The target was a STAS domain-containing protein from Umezawaea.

Target sequence: MLITSGADLLLSVDHTPTATIVTVSGELDATAAQDLEDHLDHVDTDRGVMVLDLTGVTFCDSVGLASLLDVNRRGIDLRVVGSRQVARTVTLAGMDSEVPLFGSVSDATGRRTRRLVPSP

Starting nanobody, numbered sequentially along the chain: QVQLVESGGGLVQAGGSLRLSCAASGFTDDNYGLGWYRQAPGKEREFVAAIRWSKGSTYYADSVKGRFTISRDNAKNTVYLQMNSLKPEDTAVYYCAVWYIVRDSPPEYNDYWGQGTQVTVSS

Modelled complex:
Amino acid sequence: MLITSGADLLLSVDHTPTATIVTVSGELDATAAQDLEDHLDHVDTDRGVMVLDLTGVTFCDSVGLASLLDVNRRGIDLRVVGSRQVARTVTLAGMDSEVPLFGSVSDATGRRTRRLVPSP
Amino acid sequence: QVQLVESGGGLVQAGGSLRLSCAASGFTDDNYGLGWYRQAPGKEREFVAAIRWSKGSTYYADSVKGRFTISRDNAKNTVYLQMNSLKPEDTAVYYCAVWYIVRDSPPEYNDYWGQGTQVTVSS
């Protein structure tokens, strides 16, 4: 039994003036991805932009990631930050044409494009 | 009410070391994580490292692996970030923040952040 078998998925939420940034660390297997999706459904995105920062993800399952990124994001400008491994997984899952991939959180938040509601 | 207080920042030459501390209070259980972000001028905060409080599992951004070590002291309710082999690009304000364990937490979130501590690495 490997001592790392108890690794978990952690998240942190940062509401900035331009986006809601959700940072995720740990192992993103299919079960963890489903649990994460439930949490993301409760994150306030009053600006309509969510940056999902996966740079702390040490492993990701392509099926779970595809489900997470696809299903509940039509009304949300979802942007993803990740390592080359995460980017490859997004491409293999067929989501690269629907989800913008960025190299850093600063790049993901650096442009104010097509936001329909500027602020209340 | 949760409070996080960072300390330990300062000015250091490249190749040097610093240890940051994050003192936490106000938690009603130990089912959470603490982690570090950093924010360089003109950039958004970015992930550095996180630790799950109860299990001690640790996670690191690629840019700091092998150089930074996150640890905890349960008796003092404090998390440390040992930063070795510092580089000028590590210059930033470092923030401590609450991290939620996805599998074990209800989907409720509050932005608990410290005030930040400046780290400046000169070349």

All structures and all shifts in binding were computational predictions, and none was checked by experiment.

Round 1 changed the binder's isoleucine 51 to leucine in CDR2 and isoleucine 101 to arginine in CDR3. Computed binding went down, and the starting sequence remained the working design. Both isoleucines had only grazed target Leu10, with Ile101 also near target Leu9. The variant could not be placed reliably. A long, charged side chain may have suited those leucines poorly, but the effects of the two changes could not be separated.

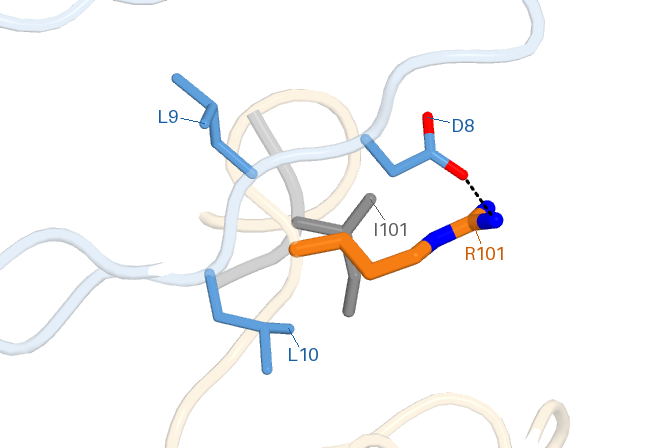
Isoleucine 101 to arginine beside target Asp8, Leu9 and Leu10, with the old side chain gray, the new one orange and target residues blue. Throughout, dashed lines are the polar contacts of just the one model drawn; the description keeps to bonds found in a majority of the models.

Round 2 changed alanine 50 to histidine and tyrosine 59 to asparagine, both in CDR2. The pair was predicted to be tolerated, without gain, and was not kept. His50 packed against target Leu10 and Ser25 and hydrogen-bonded to Ser25, which alanine had hardly reached. Asn59 also bonded to Ser25 but gave up the tyrosine's packing on target Leu10, Ser25 and Gly26. Gains and losses may have cancelled.

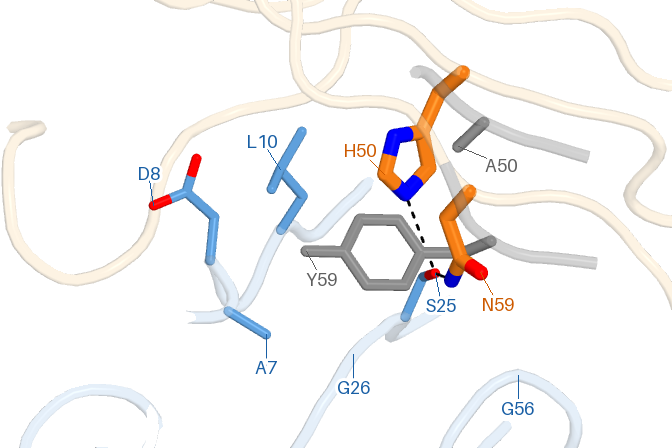
Alanine 50 to histidine and tyrosine 59 to asparagine, with target residues including Leu10, Ser25 and Gly26.

Round 3 changed valine 98 to tyrosine in CDR3. Computed binding went up, and Tyr98 entered the working design. Valine's backbone had hydrogen-bonded to target Ser12, whereas tyrosine only brushed it. Binder Phe47 gained packing on target Thr55, while binder Val102 lost contact with target Leu36 and binder Asp111 lost its bond to the backbone of target His15. These contacts did not explain the gain.

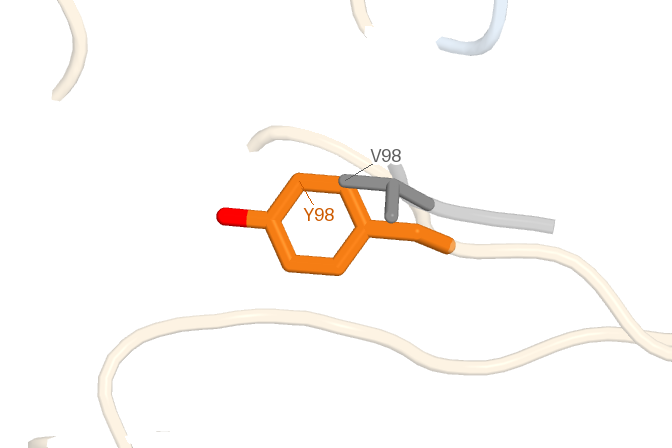
Valine 98 to tyrosine, with no target residue close enough to draw.

In round 4, tyrosine 98 to histidine left computed binding about level, and Tyr98 stayed. Either ring made only marginal contact with target Ser12, so the interface probably depended little on features peculiar to tyrosine.

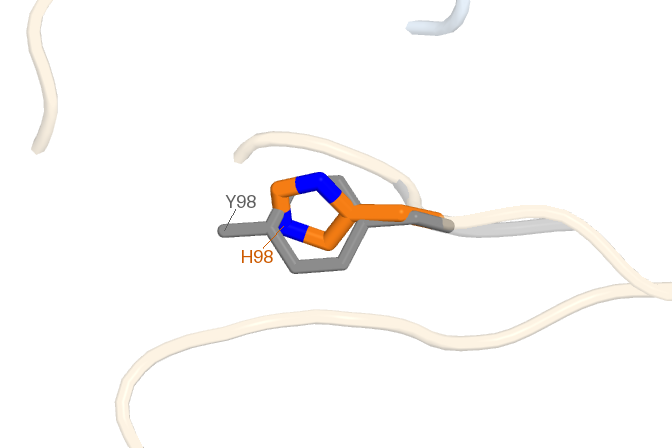
Tyrosine 98 to histidine, with no target residue within drawing range.

Round 5 combined arginine 52 to isoleucine in CDR2 with tyrosine 109 to phenylalanine in CDR3. This was predicted to be severely damaging and was dropped. Arg52 had formed a salt bridge with target Asp8 and packed on target Leu10. Tyr109 had hydrogen-bonded to the target backbone at His39, His42 and Val43. No dependable complex emerged for the variant. Loss of the charge, the hydroxyl or both could have been responsible.

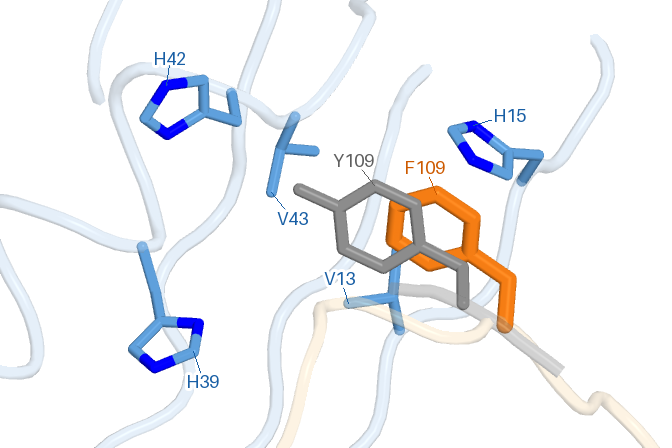
Tyrosine 109 to phenylalanine among target Val13, His15, His39, His42 and Val43.

Round 6 changed proline 107 to leucine and asparagine 110 to valine in CDR3. Computed binding went down sharply, and neither was retained. Pro107 had rested against His39 and His42 on a target helix, while Asn110 had no lasting contact. The variant's placement was uncertain. Removing proline's backbone constraint might have reshaped the loop, though an effect of Val110 could not be excluded.

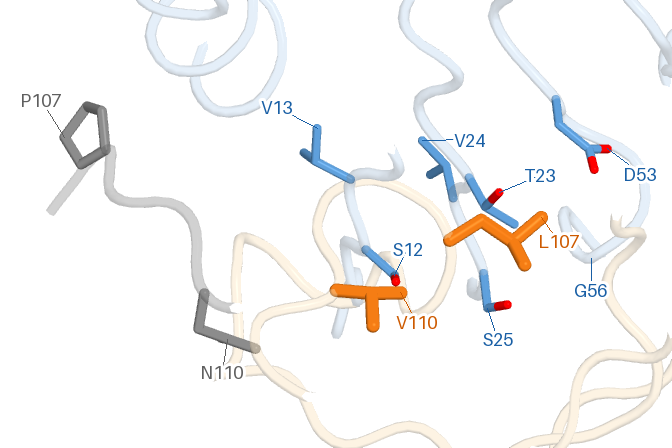
Proline 107 to leucine and asparagine 110 to valine, overlaid on the earlier pose, with target residues including Ser12, Val13 and Thr23.

In round 7, valine 102 to glutamine in CDR3 was predicted to be highly damaging, so valine stayed. Val102 had made a backbone-to-backbone hydrogen bond with target Leu9 and packed between the target's Leu9 to Leu11 stretch and its helix residues Asp35 and His39. Glutamine gave no trustworthy binding arrangement. Its longer, polar side chain probably fitted this leucine-lined site poorly.

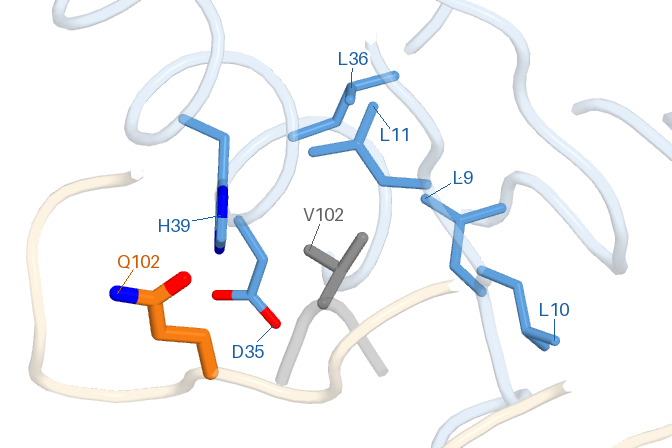
Valine 102 to glutamine, overlaid on the earlier pose, with target Leu9, Leu10, Leu11, Asp35, Leu36 and His39.

Round 8 changed glycine 33 to asparagine in CDR1. Computed binding went down, and glycine was retained. Asn33 packed on target Leu10, which glycine had scarcely reached, and binder Tyr100 gained packing on target Leu11. The added contacts did not account for the loss, which may have come from crowding or backbone strain within the binder.

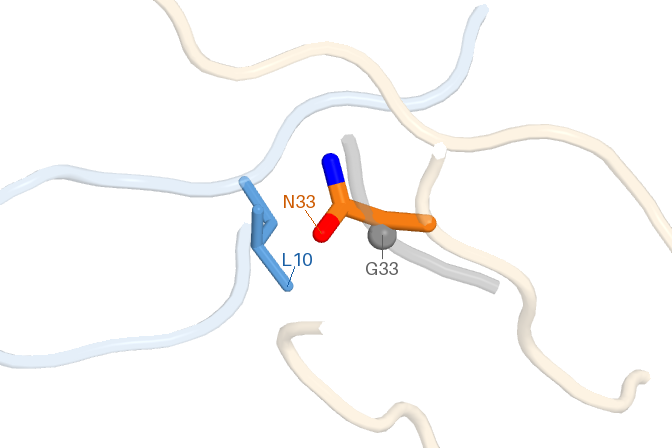
Glycine 33 to asparagine beside target Leu10.

Round 9 paired tyrosine 100 to lysine with tyrosine 109 to tryptophan in CDR3. The combination was predicted to be damaging and was set aside. Lys100 preserved the backbone bond with target Leu11 and added packing on target His39. Trp109 lay against target Leu11 and Val13, but lost tyrosine's packing on target His42 and Val43 and its hydrogen bonds to the backbone there. That loss was a plausible cause, although the lysine could have contributed.

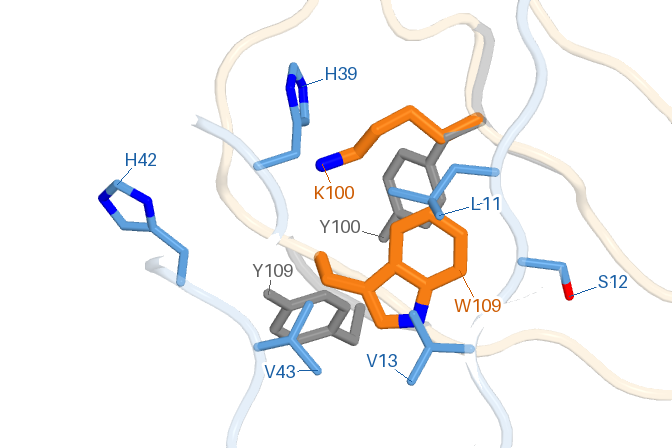
Tyrosine 100 to lysine and tyrosine 109 to tryptophan, with target residues including Leu11, Val13, His39 and His42.

Round 10 changed isoleucine 101 to valine and aspartate 104 to glycine in CDR3. Together they were predicted to be advantageous, and both joined the working design. Val101 touched target Leu10 more lightly than isoleucine had. Asp104 had lacked a steady partner, but the Gly104 backbone hydrogen-bonded to target His39, replacing a bond from binder Val102. Val102 regained target Leu36, and binder Pro106 settled against target His39 and His42 as binder Pro107 left His42. Glycine may have let the loop fit the helix better, but neither change was tested alone.

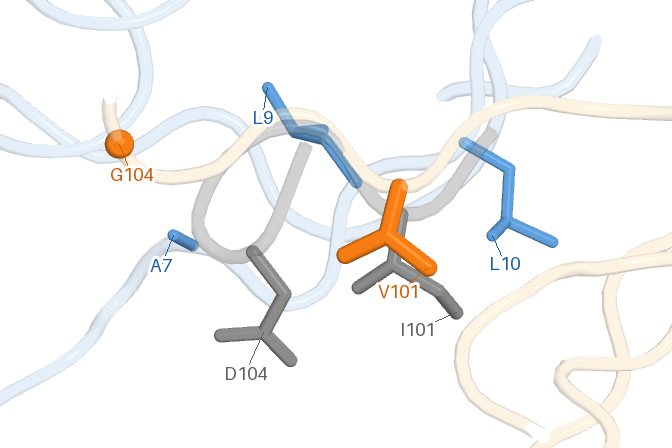
Isoleucine 101 to valine and aspartate 104 to glycine, with target Ala7, Leu9 and Leu10.

In round 11, isoleucine 51 to phenylalanine made no clear difference to computed binding and was not adopted. Both side chains only skimmed target Leu10, suggesting that extra bulk at this CDR2 position found little target surface to use.

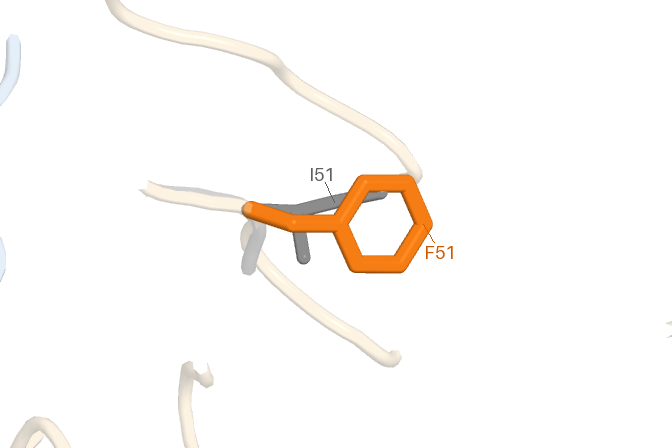
Isoleucine 51 to phenylalanine, with no target residue near enough to show.

Round 12 changed tryptophan 99 to histidine in CDR3. Computed binding went up, and His99 was carried forward. The smaller ring kept the packing on target Leu10, Leu11 and Ser12 but no longer reached target Thr23 and Val24. Binder Tyr37 also lost its packing on Ser12 and its hydrogen bond to Thr23. Lost contacts alone could not explain the improvement; perhaps histidine sat against the strand with less strain.

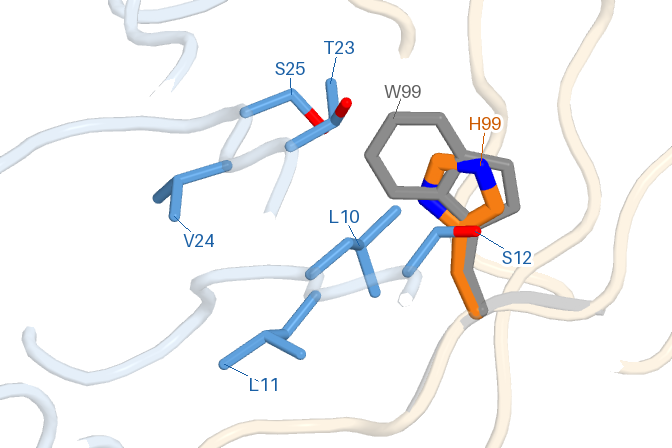
Tryptophan 99 to histidine beside target Leu10, Leu11, Ser12, Thr23, Val24 and Ser25.

Round 13 changed glycine 33 to serine. Computed binding went down steeply, and the change was discarded. Serine lost even glycine's faint contact with target Leu10, and the binder shifted on the target. CDR3 gained packing on target Asp8, Leu11 and Asp38, but framework Glu44 lost its hydrogen bonds to target Ser106 and Thr109. Since small serine cost more than asparagine had, size alone seemed an unlikely explanation, and a need for glycine's backbone freedom remained possible.

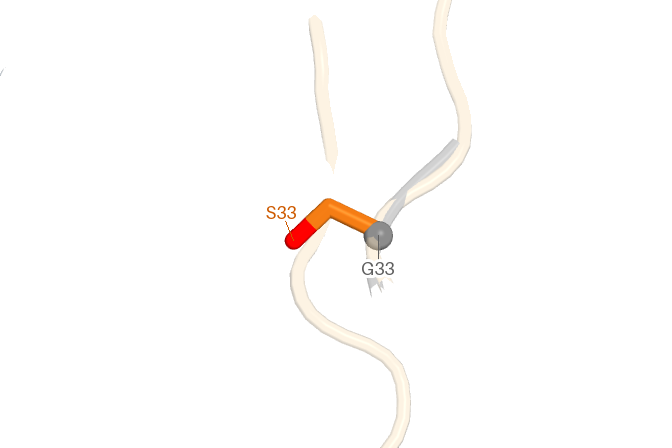
Glycine 33 to serine, with the old binder overlaid on the new pose and no target residue close enough to draw.

Round 14 brought serine 57 to phenylalanine in CDR2 and serine 105 to aspartate in CDR3. The pair was predicted to be neutral, leaving the working design as it was. Phe57 lost serine's slight contact with target Asp8, and Asp105 stayed at the fringe of target His39, as serine had. Binder Val101 picked up packing on Asp8. Both changed positions appeared peripheral.

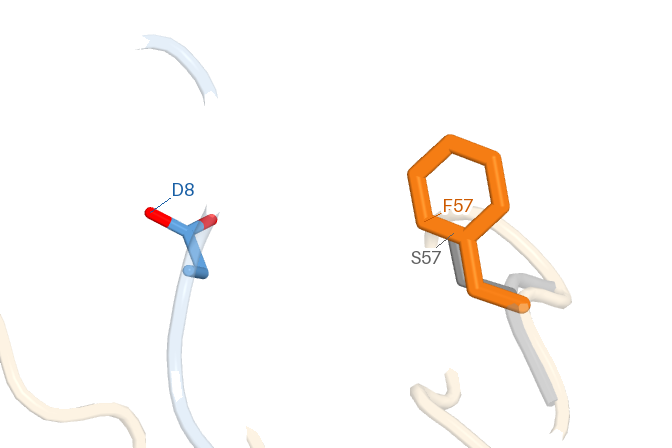
Serine 57 to phenylalanine near target Asp8.

In round 15, glycine 33 to tyrosine was predicted to be strongly damaging and was rejected. Glycine had lain just within reach of target Leu10, whereas the tyrosine variant had no credible placement. Small, medium and large replacements had all lowered computed binding, suggesting that the site needed glycine's flexibility or the space it left open.

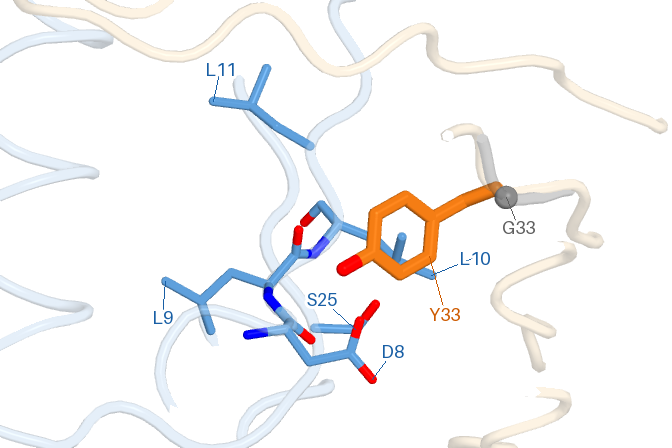
Glycine 33 to tyrosine, overlaid on the earlier pose, with target Asp8, Leu9, Leu10, Leu11 and Ser25.

Round 16 changed isoleucine 51 to tyrosine. Computed binding held steady, and isoleucine stayed. Contact with target Leu10 was minimal before and after. Tolerance of both aromatic replacements hinted that Arg101 had been the larger problem in round 1, though Leu51 was never tested alone.

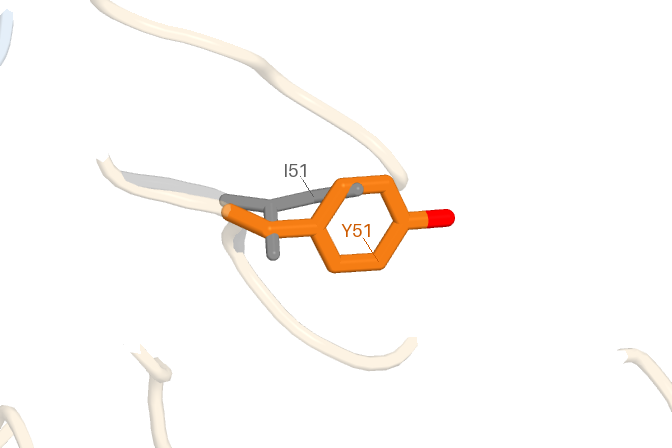
Isoleucine 51 to tyrosine, with no target residue within drawing range.

In round 17, tyrosine 98 to phenylalanine was predicted to be tolerated but no better, so Tyr98 remained. Tyrosine had lightly touched target Leu11 and Ser12, while Phe98 made a backbone hydrogen bond to Ser12. With tyrosine, histidine and phenylalanine faring alike, the advantage over valine may have come from an aromatic ring supporting the binder's own structure.

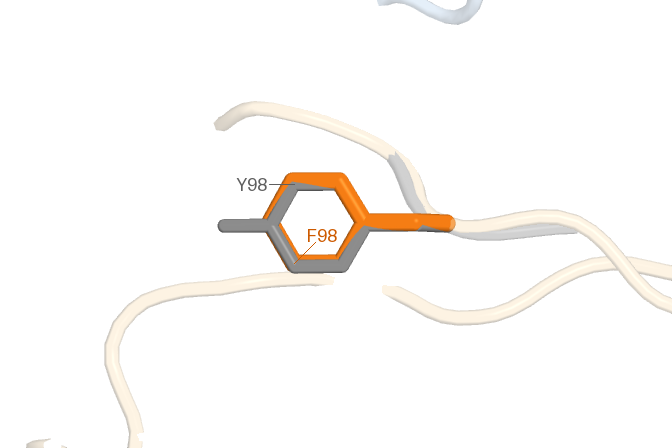
Tyrosine 98 to phenylalanine, with no target residue near enough to show.

Round 18 changed valine 102 to glycine. Computed binding went down by a large margin, and valine was kept. Its side chain had nestled among target Leu9, Leu11, Asp35, Leu36 and His39, and without it no reliable complex was modelled. Glycine could in principle still form the backbone bond to Leu9, so this result and the glutamine one pointed to a need for compact hydrophobic bulk.

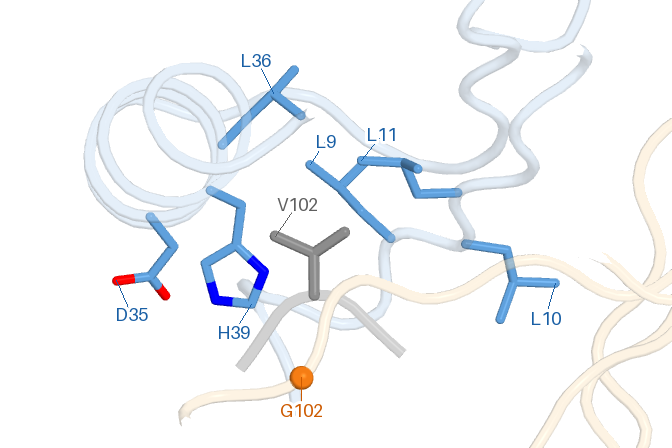
Valine 102 to glycine, overlaid on the earlier pose, with target Leu9, Leu10, Leu11, Asp35, Leu36 and His39.

The best design overall was the working design from round 12, carrying Tyr98, His99, Val101 and Gly104. Its predicted binding was far better than that of the start, and its interface was modelled with confidence.

Final sequence: QVQLVESGGGLVQAGGSLRLSCAASGFTDDNYGLGWYRQAPGKEREFVAAIRWSKGSTYYADSVKGRFTISRDNAKNTVYLQMNSLKPEDTAVYYCAYHYVVRGSPPEYNDYWGQGTQVTVSS

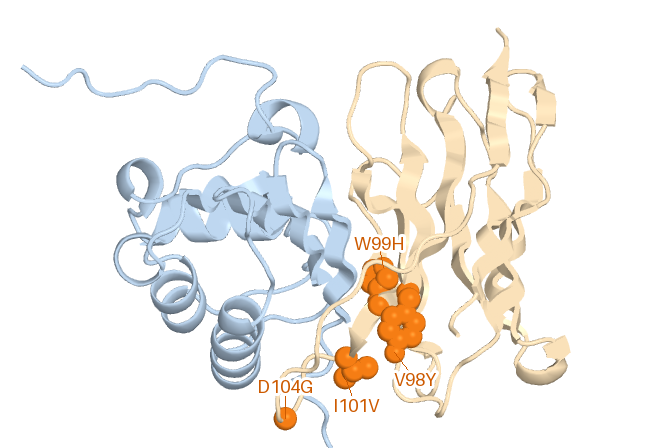
The whole final complex, with the target pale blue, the binder pale orange and side chains that differ from the start as orange spheres.

The predictions favored a binder whose CDR3 ran along target Leu9 to Ser12, secured by backbone hydrogen bonds from Tyr100 and Val102. They preferred a compact hydrophobic valine at 102, histidine over tryptophan at 99, and an aromatic ring at 98. Against the target helix carrying His39 and His42, the favored loop used the backbone of Gly104 (introduced together with Val101), the ring of Pro106, and Tyr109, which could both pack and hydrogen-bond.

Around that core, binder Arg52 and Arg45 supplied positive charges for target Asp8 and Asp14, respectively. The binder's aromatic Tyr37, Phe47 and Tyr59 covered the target surface around Thr23 and Ser25, and binder Glu44 hydrogen-bonded to target Ser106 and Thr109, though none of these supporting residues was changed alone. Binder positions 51, 57 and 105 accepted some variation without benefit. The predictions argued against replacing Gly33 or making position 102 polar or empty. Less certainly, because the changes came in pairs, they also argued against arginine at 101 and against disturbing Arg52, Pro107 or Tyr109.